A binder for actin-related protein 2/3 complex subunit 5 from Basidiomycota has to cover a largely helical surface where aliphatic, aromatic and methionine side chains lie among polar groups. The chemical problem is to bury the nonpolar parts without crowding them or leaving polar atoms unpaired.

Target sequence: MSEYAFRKIDIDALDEDVLLPSDLFDPDPRGPDGALADAKRKSTDVRNLVSKGDIAGALNSILTDPPYGDGVDEAKKLTTSALLLILNSTRAAEIPGILKGLGPDQQDHLMAYLYKGMAALGHGQDVSGSVLLTWHEKLTEVAGVGCIVRVMTDRRIL

Starting minibinder, 65 residues: ESSKEKIARRAQELAKSVIKESKNFKDFFNKMKEYAKDLDKEDREFFLDLASNLYRFYASERRKQ

Co-folded model of the target and the binder:
């Protein structure tokens, strides 16, 4: 059972405007099998790229078409695990340059993963809050608060 | 800078200072609600949702000053 993602305080639950599960999901255009196959390939690629020190390449791969939506939980787990490995494997000095190399959609996906990671602290995660905070601060500086606004108003769940 | 971008920047600034004065999440959230008191419903919901997430990022800084 998945708890809510990082968008936690449901003030609307006190009103007639109740969010339904279907309001939170769009179908993945790749289909469930395509999303899983893509996540498996990217997970392998990320581990190889990180082992070679290619953090920018690893992020570029994992942040392209990440698995949103219903019915793709294994793809989500693989992608989140690979993303956290990258965050743990990156020297702080390299972060700003790597972030500037990401496209705007990739920056938004990364911000969503940072909030997801923060919500999952204490549930067997392999990343510390301080690593997530560092990435959040650097990404906010590079991408601006508009990135946060877009992520916070996006109804999709990674 | 849009209206929601101004709210996000304000929430970040306030969360950093409010968390230093807060004993726990409930105390933090009640203080943040007071700052959102005069916002309309949509902006208040956005502000408070963001504040809850920011608490998780900044909670470790309560110990450090």
């Amino acid at each position: 059972m998945s708890e809510y993602a990082f968008r936690k305080i449901d003030i609307d639950a006190l009103d007639e405007d109740v969010l339904l599960p279907s309001d939170l999901f769009d179908p993945d255009p790749r289909g469930p099998d395509g999303a899983l196959a893509d996540a498996k390939r990217k997970s392998t690629d990320v581990r190889n790229l990180v082992s070679k020190g290619d953090i920018a390449g690893a992020l570029n791969s994992i942040l392209t078409d990440p698995p949103y939506g219903d019915g793709v939980d294994e793809a989500k787990k693989l992608t989140t695990s690979a993303l956290l490995l990258i965050l743990n494997s990156t020297r702080a000095a390299e972060i700003p340059g790597i972030l500037k190399g990401l496209g705007p959609d990739q920056q938004d996906h990364l911000m969503a993963y940072l909030y997801k990671g923060m919500a999952a602290l204490g549930h067997g995660q392999d990343v510390s809050g301080s690593v997530l905070l560092t990435w959040h601060e650097k990404l906010t500086e590079v991408a601006g608060v508009g990135c946060i606004v877009r992520v916070m108003t996006d109804r999709r769940i990674l | 800078e849009s209206s929601k971008e101004k709210i996000a920047r304000r929430a970040q600034e306030l969360a950093k200072s409010v968390i230093k004065e807060s004993k726990n999440f409930k105390d933090f959230f009640n203080k943040m609600k007071e700052y959102a008191k005069d916002l309309d419903k949509e902006d208040r919901e956005f502000f408070l949702d963001l504040a809850s997430n920011l608490y998780r990022f900044y909670a470790s800084e309560r110990r450090k000053q």

Every structure and binding effect here is computed, not measured. Each candidate is made from the incumbent, the best design so far, and replacements are always in the binder.

The first candidate is L50→Y, in helix 3, where the leucine rests against target I148 and M152. In the prediction, this variant looks like a worse binder than the incumbent. It cannot be placed reliably on the target, so its contacts are unknown. A larger ring with a hydroxyl may fit poorly in this nonpolar spot. L50 stays.

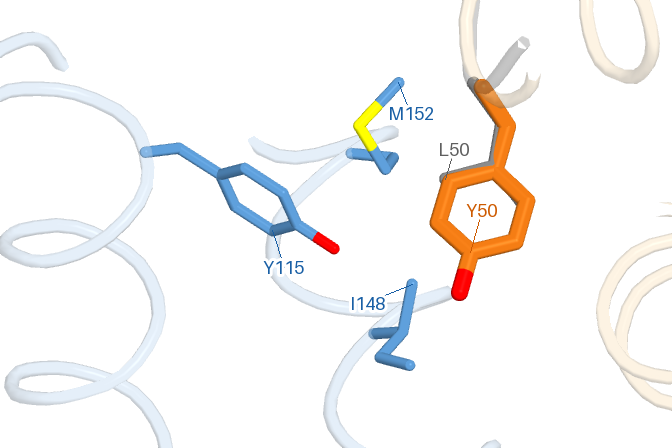
L50→Y beside target Y115, I148 and M152, with the old side chain gray, the new one orange and target residues blue. Dashes in these pictures mark polar contacts in a single prediction; a bond that most other predictions lack is treated as absent in the text.

E45→K reverses a charge in helix 3, at a glutamate with no consistent target contact. From what the model says, it likely has no effect on binding. The lysine only grazes target I11, which suggests that the position is too peripheral for its charge to matter. E45 stays.

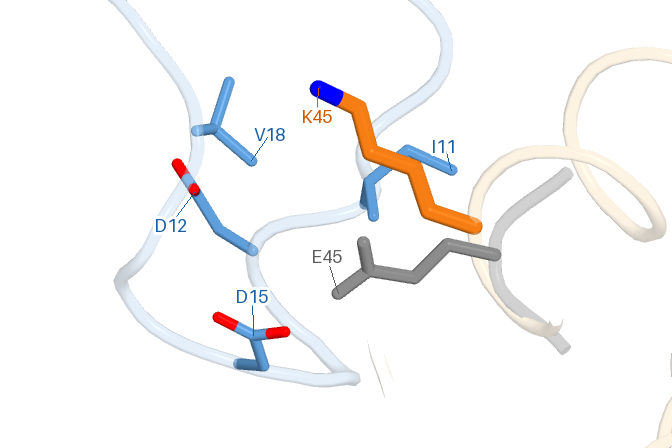
E45→K with target I11, D12, D15 and V18.

Next comes E5→K + F29→R + R56→E. E5 in helix 1 lies against target V145 and G146, F29 in helix 2 has no regular target partner, and R56 in helix 3 meets target M118 and A119. The predicted outcome against the incumbent is a large loss, with no dependable bound arrangement. Either charge reversal could disturb the interface, or arginine at 29 could unsettle the binder's fold. None is kept.

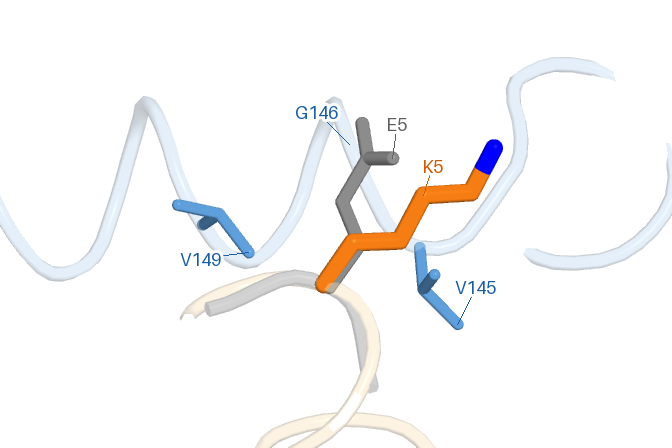
E5→K, laid onto the earlier design's pose, with target V145, G146 and V149.

A8→V enlarges a helix 1 alanine that just brushes target V145 and V149. The modelled variant looks like a far better binder than the incumbent. Valine settles against target V145 and I148, while binder L50 gives up its contact with I148. The two added methyl groups probably fill nonpolar space that alanine leaves open. This candidate becomes the incumbent.

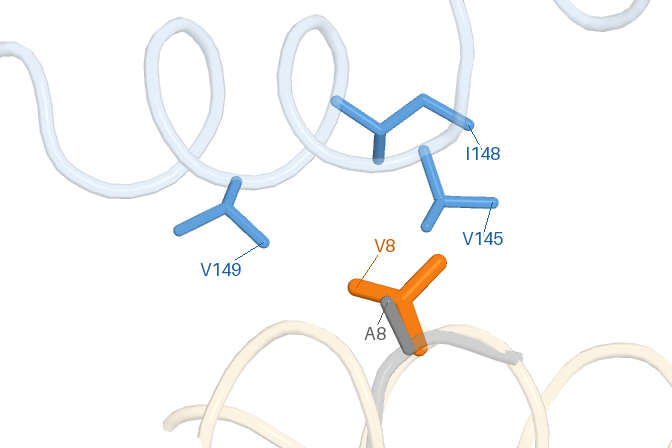
A8→V with target V145, I148 and V149.

N53→T + S60→V + K64→N alters helix 3, where N53 contacts target Y115, S60 skims target G129, and K64 has no lasting contact. From what the model says, the combination likely diminishes binding. T53 still meets Y115, V60 lies on target G129 and S130, N64 remains free, and binder R56 gains a hydrogen bond to the backbone of target M118. These contacts do not explain the decline, and the incumbent stands.

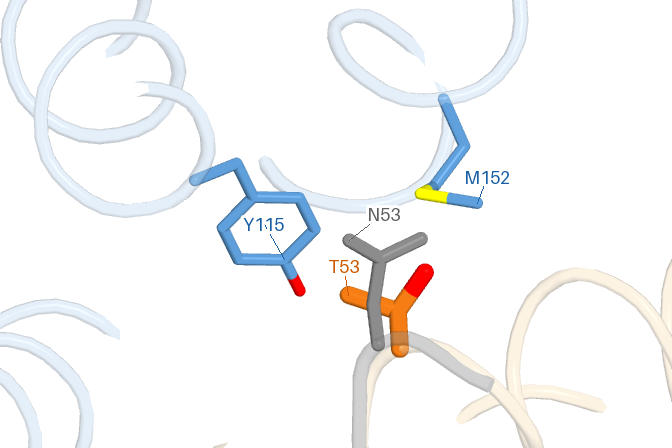
N53→T with target Y115 and M152.

In E1→Q + N53→L + F57→V, the terminal E1 hardly reaches target V145 and N53 sits against target Y115. F57, in helix 3, nestles among target L114, Y115, M118, L132, L133 and H136. The computed outcome is a large loss relative to the incumbent, and no credible pose emerges. Valine probably cannot fill the space that the phenyl ring occupies, although the other replacements may share the blame. All are dropped.

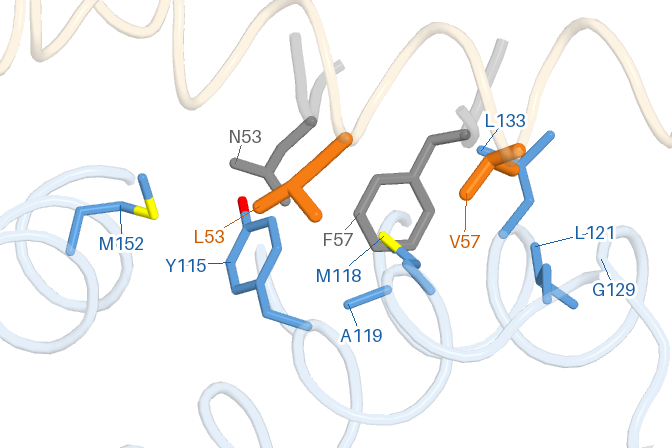
F57→V + N53→L with target residues including Y115, M118, L133 and M152.

K64→N now appears alone, replacing the unengaged lysine at the end of helix 3. In the model, it looks like neither a better nor a worse binder than the incumbent. The asparagine makes glancing contact with target S130, apparently too little to count, and is not adopted here.

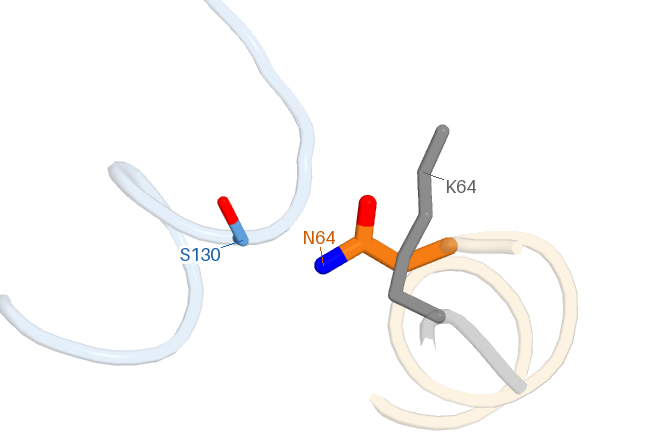
K64→N with target S130.

N53→T also gets a test of its own, changing the asparagine that lies on target Y115. From what the model says, it likely diminishes binding greatly. Threonine keeps the Y115 contact, while binder K4 loses touch with target T153. Branching close to the backbone may shift how helix 3 sits in this particular design, though the contacts offer little explanation for so large an effect. N53 stays.

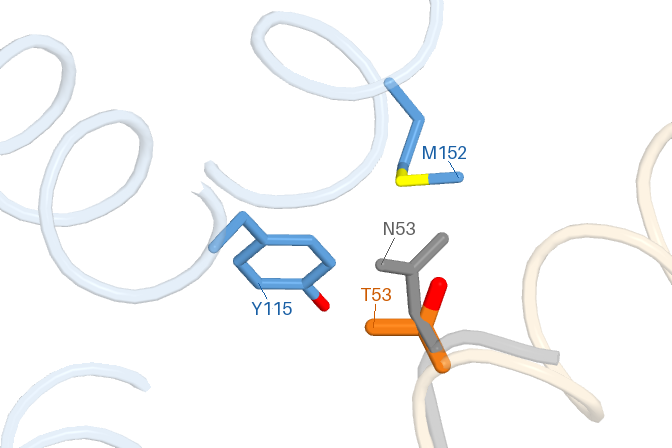
N53→T alongside target Y115 and M152.

E5→V + R9→M + D49→W trades three charged residues for hydrophobic ones. In helix 1, E5 touches target V145 and G146, and R9 also touches V145; in helix 3, D49 meets target M152. Against the incumbent, the predicted result is a large loss, and the binder's placement becomes uncertain. Tryptophan may crowd M152, or the lost charges may have supported the helices. The candidate is set aside.

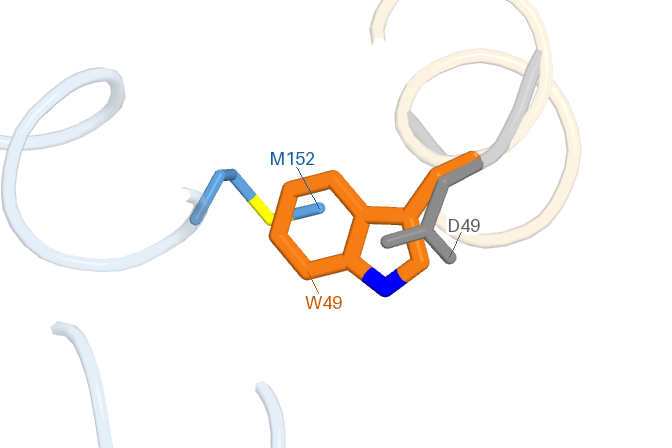
D49→W, laid onto the earlier design's pose, with target M152.

D49→N removes the charge from the aspartate beside target M152 while roughly preserving its shape. The computed variant looks no better and no worse than the incumbent. Asparagine touches M152 only lightly, so neither the charge nor close contact seems essential here. D49 remains.

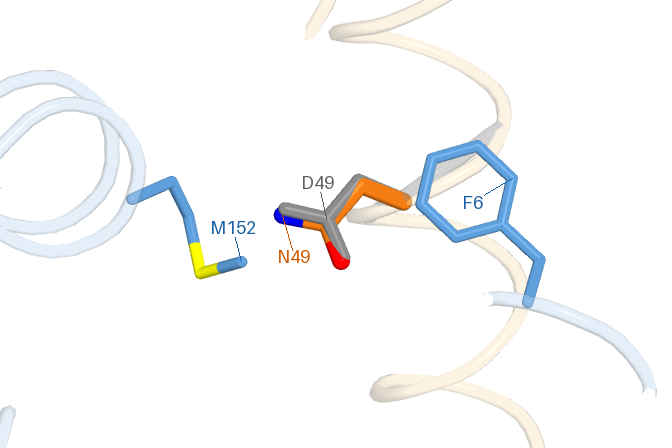
D49→N with target F6 and M152, the old binder laid onto the new pose.

S60→V + K64→N changes the serine that skims target G129 and the free lysine one turn further along. From what the model says, the pair likely enhances binding. V60 fits against target M118, G129 and S130, and N64 brushes S130. Since K64→N alone is neutral, valine probably supplies the gain by covering more surface than the small, polar serine, though it is not tested alone. Both replacements enter the incumbent.

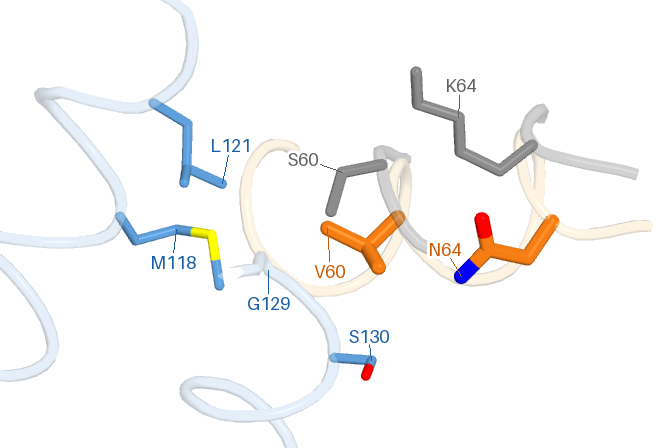
S60→V + K64→N with target M118, L121, G129 and S130, the old binder laid onto the new pose.

I19→V trims a helix 1 residue that lies away from the interface. The predicted outcome, compared with the incumbent, is a wash. Valine is equally out of contact, and the binder seems to tolerate the missing carbon. I19 is retained.

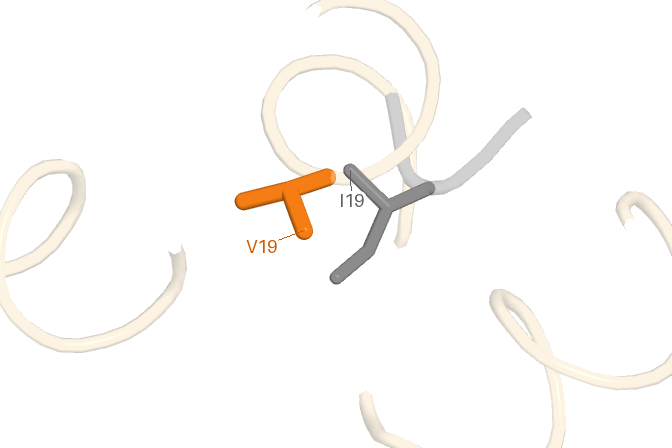
I19→V, with no target residue near enough to be drawn.

In R9→M + L48→I + N53→M, R9 rests on target V145 and L48 in helix 3 has no stable target contact. In the current incumbent, N53 touches target F6 and Y115 and hydrogen-bonds to the F6 backbone. The modelled variant looks like a far worse binder than the incumbent. M9 keeps V145 and I48 stays out of contact, but M53 retains only Y115. Binder D49 also loses target M152, and F57 loses target L114 and L132. Methionine cannot reproduce the amide's hydrogen bond, and its length may displace helix 3, but its effect is not isolated. Nothing carries forward.

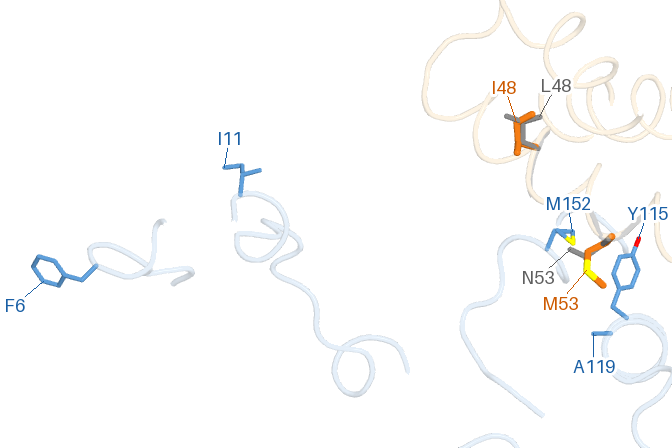
N53→M + L48→I with target F6, I11, Y115, A119 and M152.

A59→L enlarges a helix 3 alanine with no persistent target contact. From what the model says, it likely leaves binding unchanged. Leucine does not engage the target either. Elsewhere, binder N64 gains a hydrogen bond to target S130 and V60 loses target M118, shifts that may offset each other. The incumbent is unchanged.

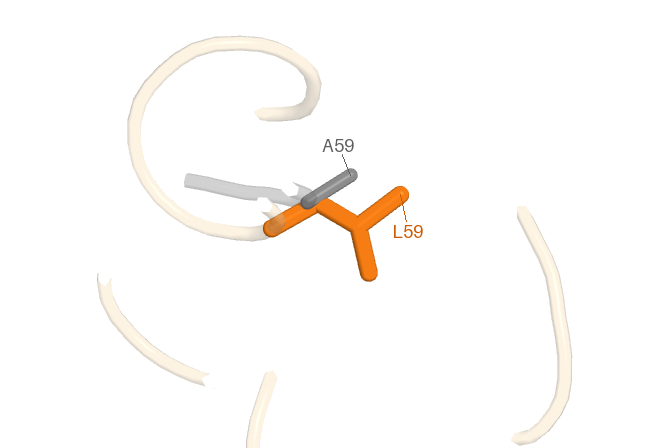
A59→L, with no target residue close enough to appear.

Q12→M + R56→N + A59→L spans two helices. Q12 in helix 1 lightly touches target H136, T140, V145 and I148, R56 lies on target M118 and A119, and A59 is unengaged. With the incumbent as the point of comparison, the predicted outcome is a gain. M12 presses against I148, and N56 keeps contact with M118 while hydrogen-bonding to its backbone. Binder N64 bonds to target S130, although V60 loses S130 and D49 loses target M152. Methionine plausibly extends the nonpolar patch beside binder V8, and the short amide may suit the exposed backbone. A59→L is neutral alone, but the other two cannot be separated. All three carry forward.

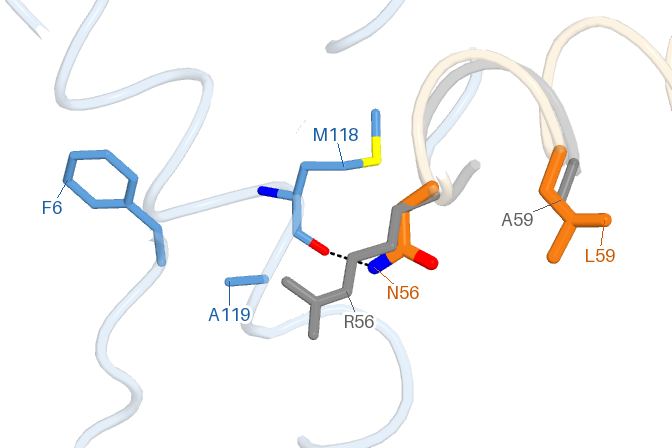
R56→N + A59→L with target F6, M118 and A119.

N53→T + N56→P replaces two helix 3 asparagines: N53, now against target Y115 and M152, and N56, bonded to the backbone of target M118. In the prediction, this variant looks like neither a better nor a worse binder than the incumbent. T53 keeps both neighbors, and P56 touches M118 without the hydrogen bond. Binder D49 regains M152, while F57 loses target L132. Proline usually strains a helix, and threonine is costly in an earlier design, so the effect at 53 may depend on its surroundings. The contacts do not explain this tolerance, and neither replacement is kept.

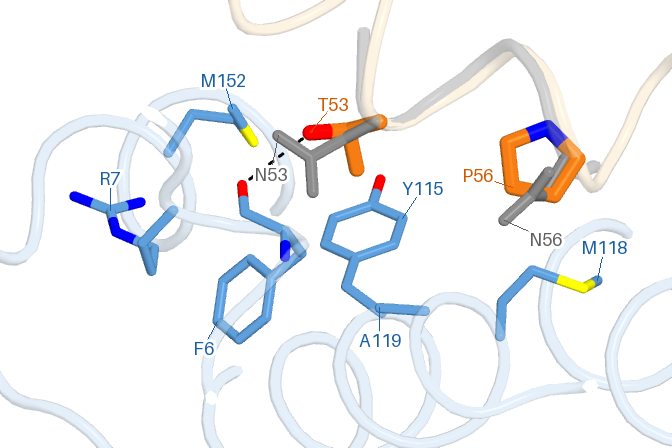
N53→T + N56→P with target F6, R7, Y115, M118, A119 and M152.

The best design overall carries A8→V + Q12→M + R56→N + A59→L + S60→V + K64→N. It is predicted to bind far better than the starting design, and its interface is modelled with confidence.

Final sequence: ESSKEKIVRRAMELAKSVIKESKNFKDFFNKMKEYAKDLDKEDREFFLDLASNLYNFYLVERRNQ

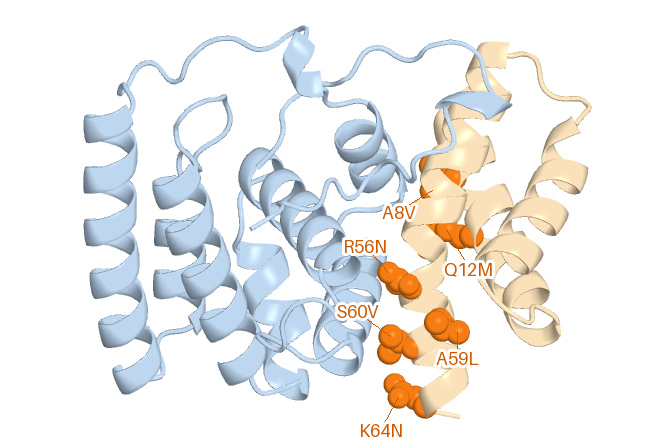
The whole final complex, with the target pale blue, the binder pale orange and side chains that differ from the start as orange spheres.

For this target, the predictions favor well-fitted nonpolar side chains on two patches. On the first, formed by target V145, I148, V149, M152 and T153, a compact valine at binder position 8 gives the clearest single gain. M12, F46 and L50 add hydrophobic cover, flanked by K4, E5 and R9. On the second, the aromatic ring of binder F57 sits among target L114, Y115, M118, L132, L133 and H136, and a valine at 60 extends the contact toward target G129.

Around these patches, the predictions favor short amides. Asparagine is the safest choice at binder position 53. At 56 it can hydrogen-bond to the backbone of target M118, and at 64 to target S130, although neither bond is shown to be essential. The replacements tried at 19, 45 and 59 make little predicted difference.

The models argue against tyrosine at 50 and against threonine at 53, which breaks even only in a later design alongside P56. Shrinking F57, putting leucine or methionine at 53, placing tryptophan at 49 and reversing the charges at 5 and 56 all occur in combinations with large predicted losses, so they call for caution without being individually to blame. Added hydrophobic bulk appears to help only where the target has room for it.